# An antibody Fv against a TrbM/KikA/MpfK family protein

Target, a conjugal transfer protein from Paraburkholderia: MKKVIATLVIAASGFVIDTSAHASDACETIICLAGLLQGSGGGSECDSAVAEYFDIVPTRHGHPDLSAMPKQRLAFLNQCSSDVGTWKTDINNAYGQTY

Starting Fv, heavy chain (HC) and light chain (LC) variable domains: VH: QVQLKESGPGLVAPSQSLSITCTVSGFSLTKRSVNWVRQPPEKGLEWLGMIFRDGDADYNSALKSRLSITKDNSKSQVFLKMNSLQTDDTARYYCAMRKTGGELGYWGQGTLVTVSA VL: NIMMTQSPSSLAVSAGEKVTMSCKSSQSLLDEGSKKNYLAWYQQKPGQSPKLLIYWASDRDSGVPDRFTGSGSGTDFTLTINSVQTEDLAVYYCHQYLESPTFGGGTKLEIK

This is the structural model for those sequences.
């Protein structure tokens, strides 16, 4: 583990996530995208976490692979070990093929 | 702090190739994509293509046959190559990165490339 | 490709006036799953790089003054500047990112 463990407090969806360094991007992404899906942005602190999700774009023959993309994005969200209810699937159903 | 800076040749003769380097700092190219956009003098913006974090690229279909986008993750550099230059390829060439979704929130200053006989 | 059409191509106003400019897409930019419109607005001042103003059709980027408002949905979008300032002299571009990115031709705003 090369990064400092950070405690992240995010109030956009009304819950608190305590994350480890290797899982912090995915948990932060879930909080930020849940806020975006409900019509409230997370501000600039969400920019990097949201961009990492949308930058998961597998390709096939030089084009985005729309069948693989939601699978790989869900695998990324599943790196968050916190109990986030249905948000992983809600986010991935809404954004999983958007790039 | 995300930063992008383009470096290019300035003046290029017709029929030659263009090579531009975008140097990125503040994030890893193993996690983020980079876009290329050009702007002819006194005209609008034209998307050229992008390179994904896995190193594959997508291109503007009208220009695809002349374009190649590659990168070196360890040097934080993205490379644009365009073949068979003509005078109407004269433009300011930008590299840009998404802020959150597909919107381009971070732009380099651009580098002017003039194609002249 | 989704075509983006901006109007007017140019306009001139006095400081303090309200300005409205249009961006129309050849296909809907509304994603039914996310309920988001995949449209952004950029400001480009003379000699500068484009600057993001608005994304998701109506969300202001951080640091963008409240006088800039994006609205619309589907195929019809509007950028409004309530009480134009002299520093707002620029060309304004719309941009769709639902698929292969395309930009509008721009609206040039001049201040008298």
């Amino acid at each position: 583990m090369k990064k400092v463990i950070a405690t992240l407090v995010i109030a956009a969806s009304g819950f608190v996530i305590d994350t480890s360094a290797h899982a912090s991007d995915a948990c932060e992404t879930i909080i930020c995208l849940a806020g975006l899906l409900q019509g409230s942005g997370g501000g600039s602190e969400c920019d990097s976490a949201v961009a990492e999700y949308f930058d998961i774009v597998p390709t096939r023959h030089g084009h985005p692979d729309l069948s693989a993309m939601p699978k790989q994005r869900l695998a990324f969200l599943n790196q968050c070990s916190s109990d986030v209810g249905t948000w992983k699937t809600d986010i991935n159903n809404a954004y999983g093929q958007t790039y | 702090q995300v930063q992008l800076k383009e470096s290019g040749p300035g003046l290029v003769a017709p029929s030659q190739s263009l090579s531009i380097t975008c140097t990125v700092s503040g994030f890893s190219l193993t996690k983020r994509s980079v876009n290329w956009v050009r702007q002819p003098p006194e005209k609008g913006l034209e998307w050229l293509g992008m390179i994904f974090r896995d190193g594959d690229a997508d291109y503007n279909s009208a220009l695809k046959s002349r374009l190649s986008i590659t990168k070196d993750n360890s040097k934080s550099q993205v490379f644009l190559k365009m073949n068979s230059l003509q005078t109407d390829d004269t433009a300011r060439y930008y590299c840009a990165m998404r802020k959150t979704g597909g919107e381009l929130g971070y732009w380099g200053q651009g580098t002017l490339v003039t194609v002249s006989a | 490709n989704i075509m983006m059409t901006q109007s007017p191509s140019s306009l001139a106003v006095s400081a303090g006036e309200k300005v409205t400019m249009s961006c129309k897409s050849s296909q809907s930019l509304l994603d039914e799953g996310s309920k988001k419109n995949y449209l952004a607005w950029y400001q480009q001042k003379p000699g500068q790089s484009p600057k993001l103003l608005i994304y998701w059709a109506s969300d202001r980027d951080s640091g963008v003054p409240d006088r800039f408002t994006g609205s619309g949905s589907g195929t019809d979008f509007t950028l409004t500047i309530n009480s134009v300032q002299t520093e707002d002299l620029a060309v304004y571009y719309c941009h769709q990112y639902l698929e292969s990115p395309t930009f509008g031709g721009g609206t040039k705003l001049e201040i008298k």

The site covered an acidic helical stretch of the target (D47 to D55), the loop after it (I56 to P64), the C-terminal end (N93 to Y99) and a few outlying residues such as L36. Numbering runs sequentially along each chain, without an antibody scheme. All structures and binding effects here were computed, and none was measured.

## CDR-H3 and the acidic helix

Round 1 tried HC R98→A, replacing an arginine that lay against target D55 and formed a salt bridge with it. The variant was predicted to engage the target far less strongly than the starting design. No reliable pose emerged. Alanine lacks both the charge and the bulk of arginine, and either loss could have mattered.

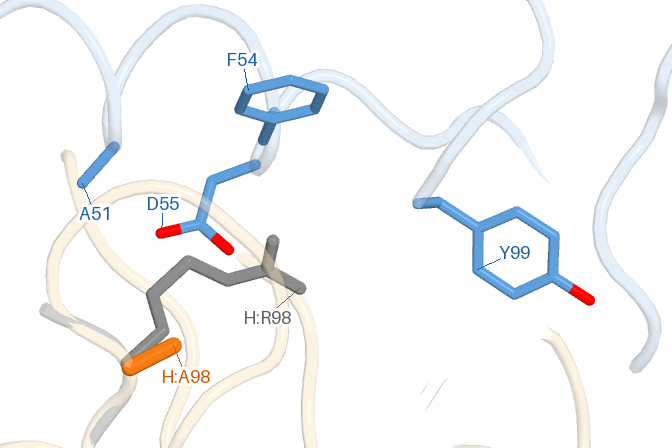
HC R98→A laid onto the earlier pose near target A51, F54 and D55, with the old side chain gray, the new one orange and target residues blue. Each close-up shows one of several predicted models, with close polar atoms joined by dashes; only those that persist from model to model count as bonds in the text.

Round 2 combined HC R98→K, at the same D55 contact, with HC T100→N, where threonine had rested on target D47 and V50. With both in place, modelled binding was far weaker, and the pose was uncertain. Keeping a positive charge was not enough in this pair, though either substitution could have been responsible.

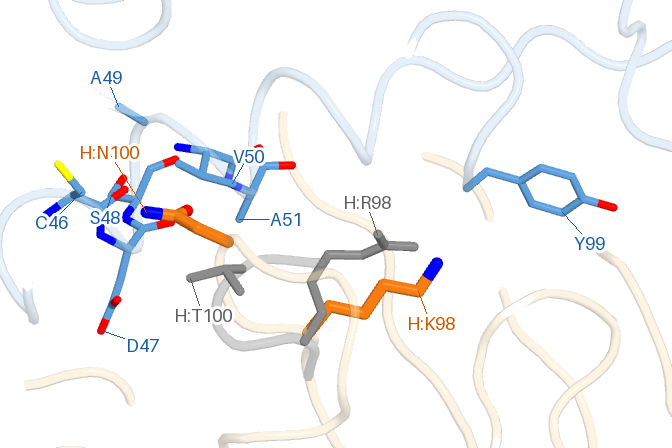
HC R98→K and T100→N laid onto the earlier pose near target D47, V50 and A51.

## CDR-H2 and the target loop

Round 3 introduced HC F52→W and HC D56→Y. The phenylalanine had contacted target V57 and T59, and the aspartate had hydrogen-bonded to T59. The pair left predicted affinity about the same and was not kept. The tryptophan reached target D55, V57 and Y99, while the tyrosine lay against T59 and G62 and bonded to the G62 backbone. These contacts may simply have offset those lost.

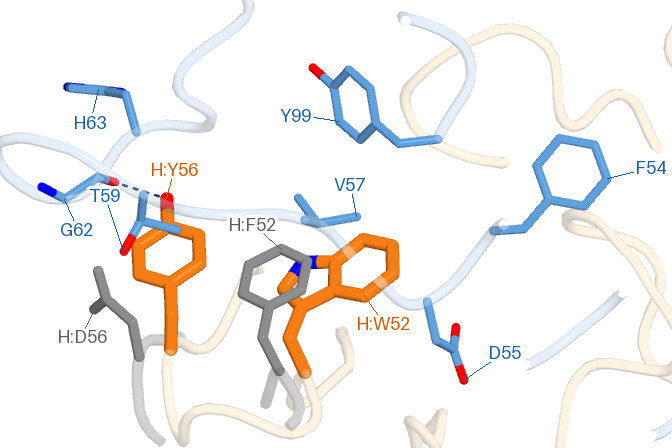
HC F52→W and D56→Y beside target D55, V57, T59, G62 and Y99.

Round 4 made HC R53→E, at a residue that leaned on target I56. Computed affinity trailed that of the starting design by a wide margin, with no dependable pose. A likely reason was repulsion between the glutamate and nearby target E52 and D55.

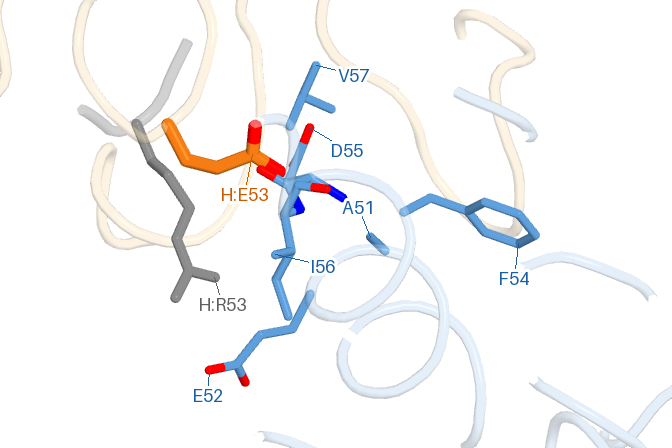
HC R53→E laid onto the earlier pose near target E52, D55 and I56.

## The CDR-H3 contact with target D55

Round 5 put HC R98→F in place of the salt bridge to target D55. When it was introduced, predicted binding declined steeply. The complex could not be placed with confidence; a rigid, uncharged ring may have fitted poorly beside the carboxylate.

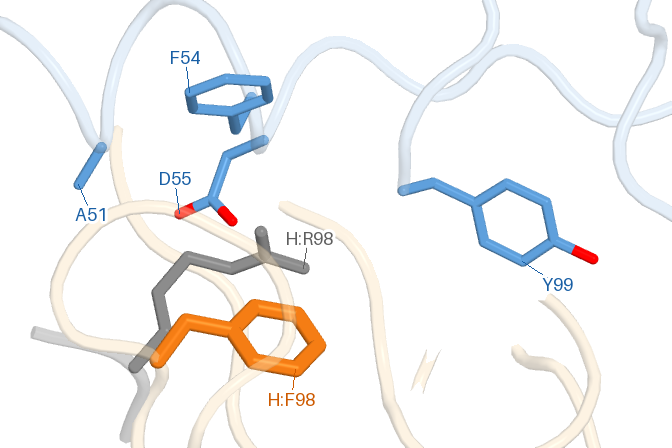
HC R98→F with target A51, F54, D55 and Y99.

Round 6 tried HC R98→L at the same D55 contact. This variant was expected to bind worse, although the drop was smaller than with alanine or phenylalanine. Again there was no trustworthy pose. A medium-sized aliphatic side chain perhaps preserved some of arginine's packing.

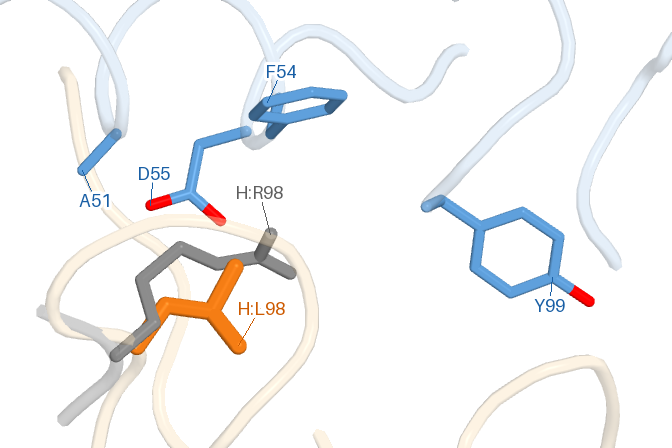
HC R98→L with target A51, F54, D55 and Y99.

## The light chain and its neighbours

Round 7 paired LC G33→S with LC Y38→R. The glycine had grazed target A94, and the tyrosine had touched and hydrogen-bonded to target T98. The variant was predicted to engage the target more strongly than the starting design, and it became the best design so far. The serine settled against A94, and the arginine bonded to the backbone of target Y99. Hydrogen bonds also appeared from LC D31 to target T98 and between the backbones of LC S34 and target A94. A fuller hold on the C-terminal end probably helped, but neither substitution was tested alone.

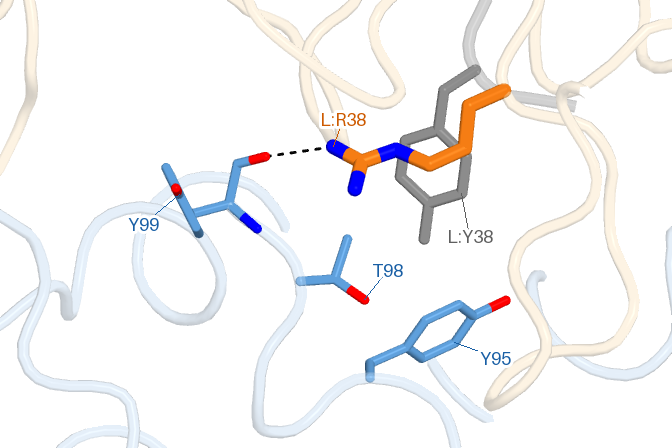
LC Y38→R beside target Y95, T98 and Y99.

Round 8 combined HC K99→M, at a salt bridge to target D47, with LC Y55→N, at a framework residue that only brushed target L36. With these in place, modelled binding was weaker than for the best design so far. Methionine still lay against D47 but could not pair with its charge, and asparagine made no lasting contact. Either change could have caused the drop.

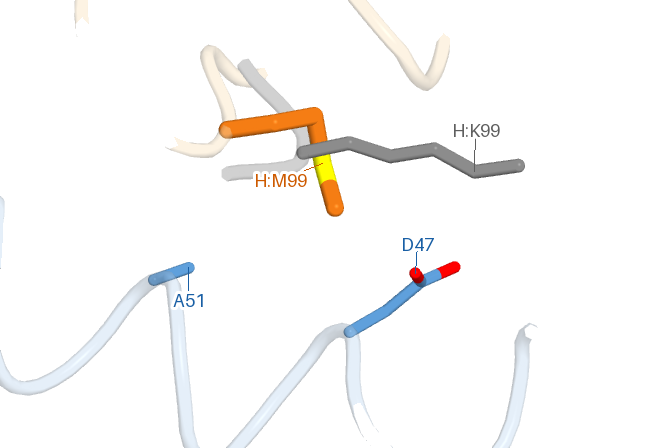
HC K99→M beside target D47 and A51.

## Across the heavy-chain loops

Round 9 made HC R32→S and HC D56→S. The arginine had rested on target A51, and the aspartate had bonded to target T59 and the G62 backbone. Together they greatly decreased predicted affinity. The serine at 32 only skimmed target D55, and the one at 56 had no stable contact. HC F27 reached target S48 and A51, while the new bonds from LC D31 and S34 disappeared. This suggested that the Fv had shifted once the shorter side chains let go.

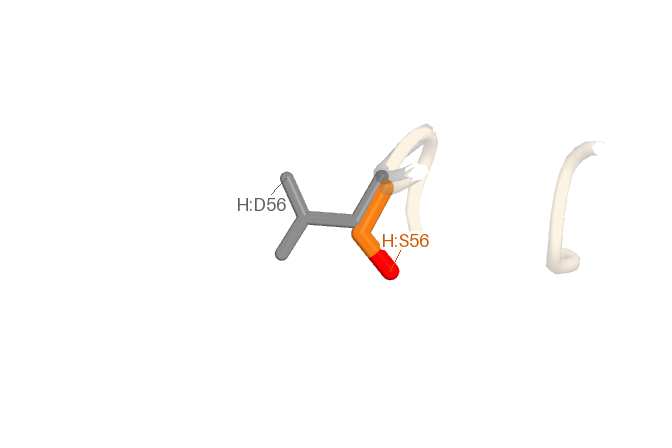
HC D56→S, with the old binder laid onto the new pose and no target residue close enough to be drawn.

Round 10 tried HC G102→P, at a glycine with no persistent target contact. Computed affinity exceeded that of the best design so far, and the proline was carried forward. It lay against target Y99, HC R98 gained contact with target A51 and F54, and HC T100 formed a backbone hydrogen bond with A51. Proline restricts backbone motion and may have held CDR-H3 in a shape that suited the helix. The gain came despite loss of the salt bridge between HC K99 and target D47.

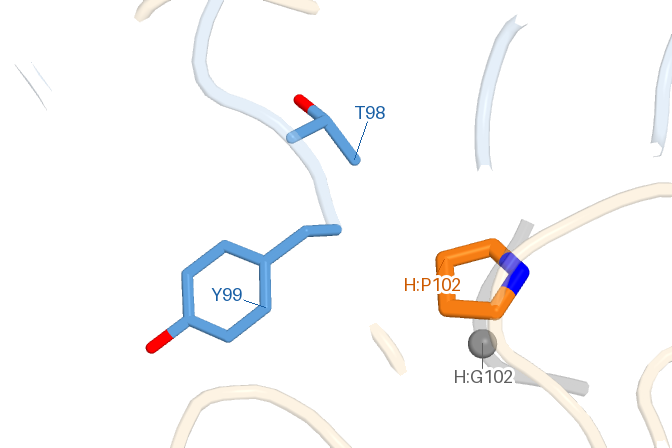
HC G102→P beside target T98 and Y99.

Round 11 introduced HC R32→N and HC G101→R. The arginine at 32 had touched target A51 and formed a salt bridge with D55, while the glycine lay at the edge of target F54. Predicted binding declined sharply, and no credible pose remained. The lost salt bridge, crowding near F54, or both could have been the cause.

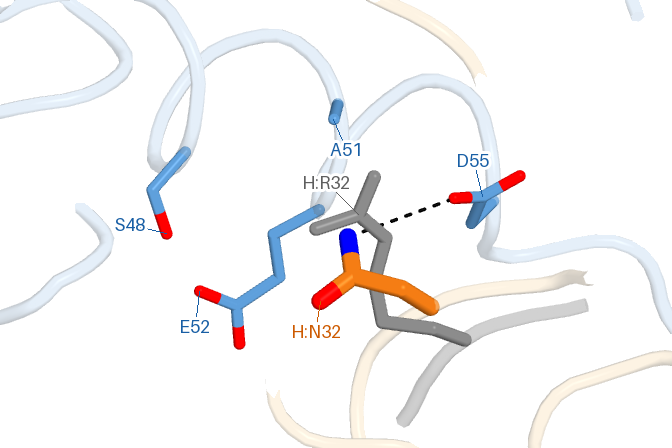
HC R32→N with target S48, A51, E52 and D55.

## CDR-H3 and its surroundings

Round 12 combined HC T100→G with LC Y97→R. The threonine had contacted target D47 and shared a backbone bond with A51, whereas the tyrosine had scarcely reached target Y99. The variant was expected to bind better, and both substitutions were kept. Neither new residue made more than glancing contact, so direct interactions did not explain the gain. The interface may have resettled, since HC P102 and LC W56 now lay against target F54, and LC R38 against target T98.

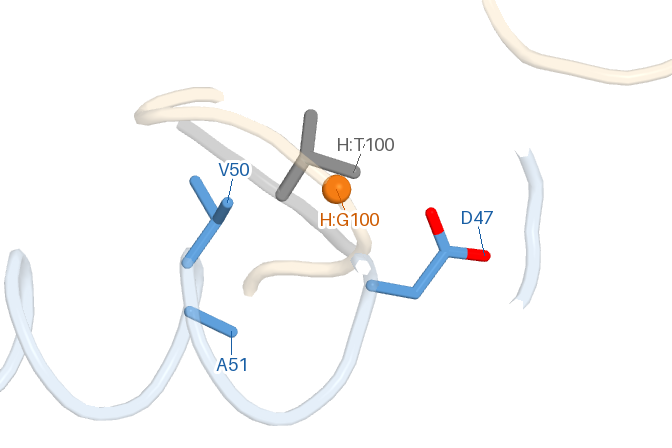
HC T100→G near target D47, V50 and A51.

Round 13 made HC R53→M and HC P102→L, at residues resting on target I56 and F54 respectively. The variant was predicted to engage the target less strongly than the best design so far. Both contacts survived and leucine also reached target T98, but LC W56 left F54. Losing proline's rigidity or a positive charge near the acidic helix may have outweighed the added contact.

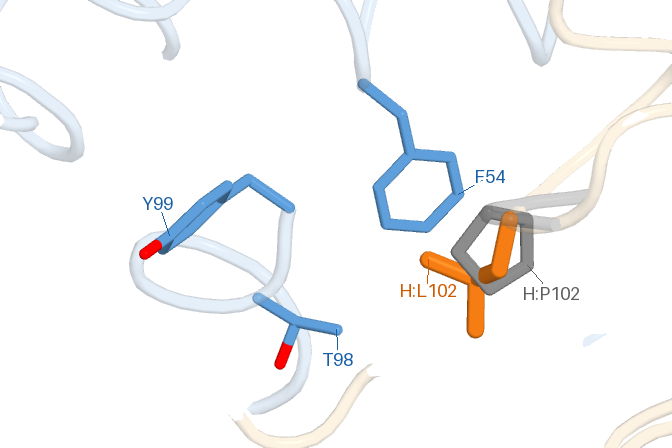
HC P102→L beside target F54, T98 and Y99.

Round 14 tried HC G100→R and LC S62→D. The glycine had lightly touched target D47 and V50, and the serine had lain against target S44. With both in place, modelled binding was about the same, and they were not kept. The arginine formed a salt bridge with D47, and the aspartate bonded to the S44 backbone. Lost packing, including LC W56 on target F54, possibly cancelled these gains.

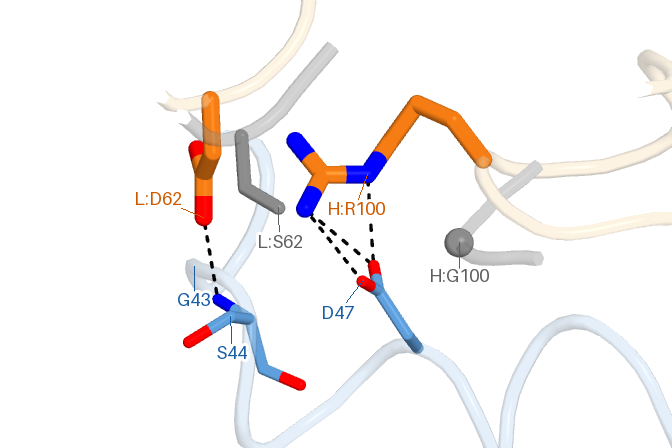
HC G100→R and LC S62→D beside target G43, S44 and D47.

Round 15 paired HC R98→I with HC K99→M. The arginine had contacted target A51 and F54 and formed a salt bridge with D55, and the lysine had rested on target D47. Predicted affinity was essentially unaltered, so the best design so far stood. Isoleucine covered A51, F54 and D55, methionine stayed on D47, and HC R32 gained packing against D55. In this background, good packing could apparently stand in for the salt bridge from HC position 98.

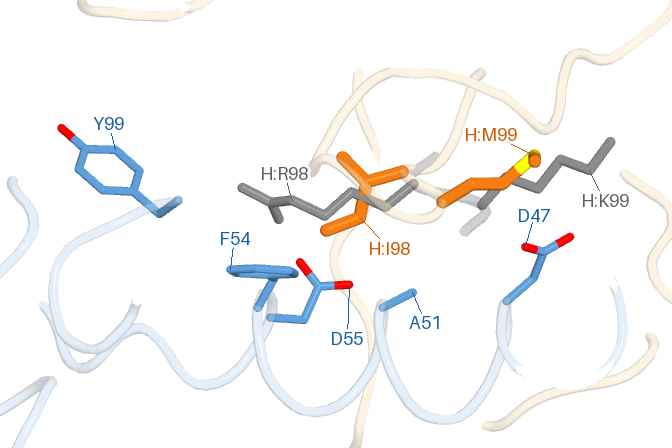
HC R98→I and K99→M beside target D47, A51, F54 and D55.

## What the target wants from a binder

The best design overall came from round 12. It carried HC T100→G and G102→P with LC G33→S, Y38→R and Y97→R, and was predicted to bind far better than the starting design, with a confidently modelled interface.

Its sequence: VH: QVQLKESGPGLVAPSQSLSITCTVSGFSLTKRSVNWVRQPPEKGLEWLGMIFRDGDADYNSALKSRLSITKDNSKSQVFLKMNSLQTDDTARYYCAMRKGGPELGYWGQGTLVTVSA VL: NIMMTQSPSSLAVSAGEKVTMSCKSSQSLLDESSKKNRLAWYQQKPGQSPKLLIYWASDRDSGVPDRFTGSGSGTDFTLTINSVQTEDLAVYYCHQRLESPTFGGGTKLEIK

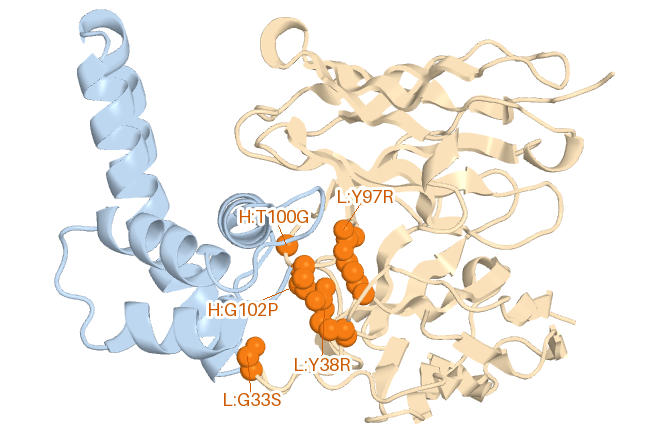
The final complex, with the target pale blue, the binder pale orange and side chains that differ from the start shown as orange spheres.

The predictions favored surrounding target D55 with positive charge and hydrogen bonds, supplied by HC R32, R98 and S33. Arginine was the safest choice at HC 98, although isoleucine was tolerated alongside HC K99→M in the improved design. Target F54 suited nonpolar contact from HC P102 and LC W56, and the proline was the only gain traced to a single substitution.

Along the target loop, the models favored HC R53 against I56, an aromatic residue at HC 52 against V57, and a side chain at HC 56 able to reach T59 and G62. At the C-terminal end they favored hydrogen-bonding groups, provided by LC D31, S34 and R38. A salt bridge to target D47 appeared optional.

The predictions argued against an acidic residue at HC 53 and against alanine, phenylalanine or leucine at HC 98. Shortening HC R32 also fared badly, though it was only tried alongside other substitutions.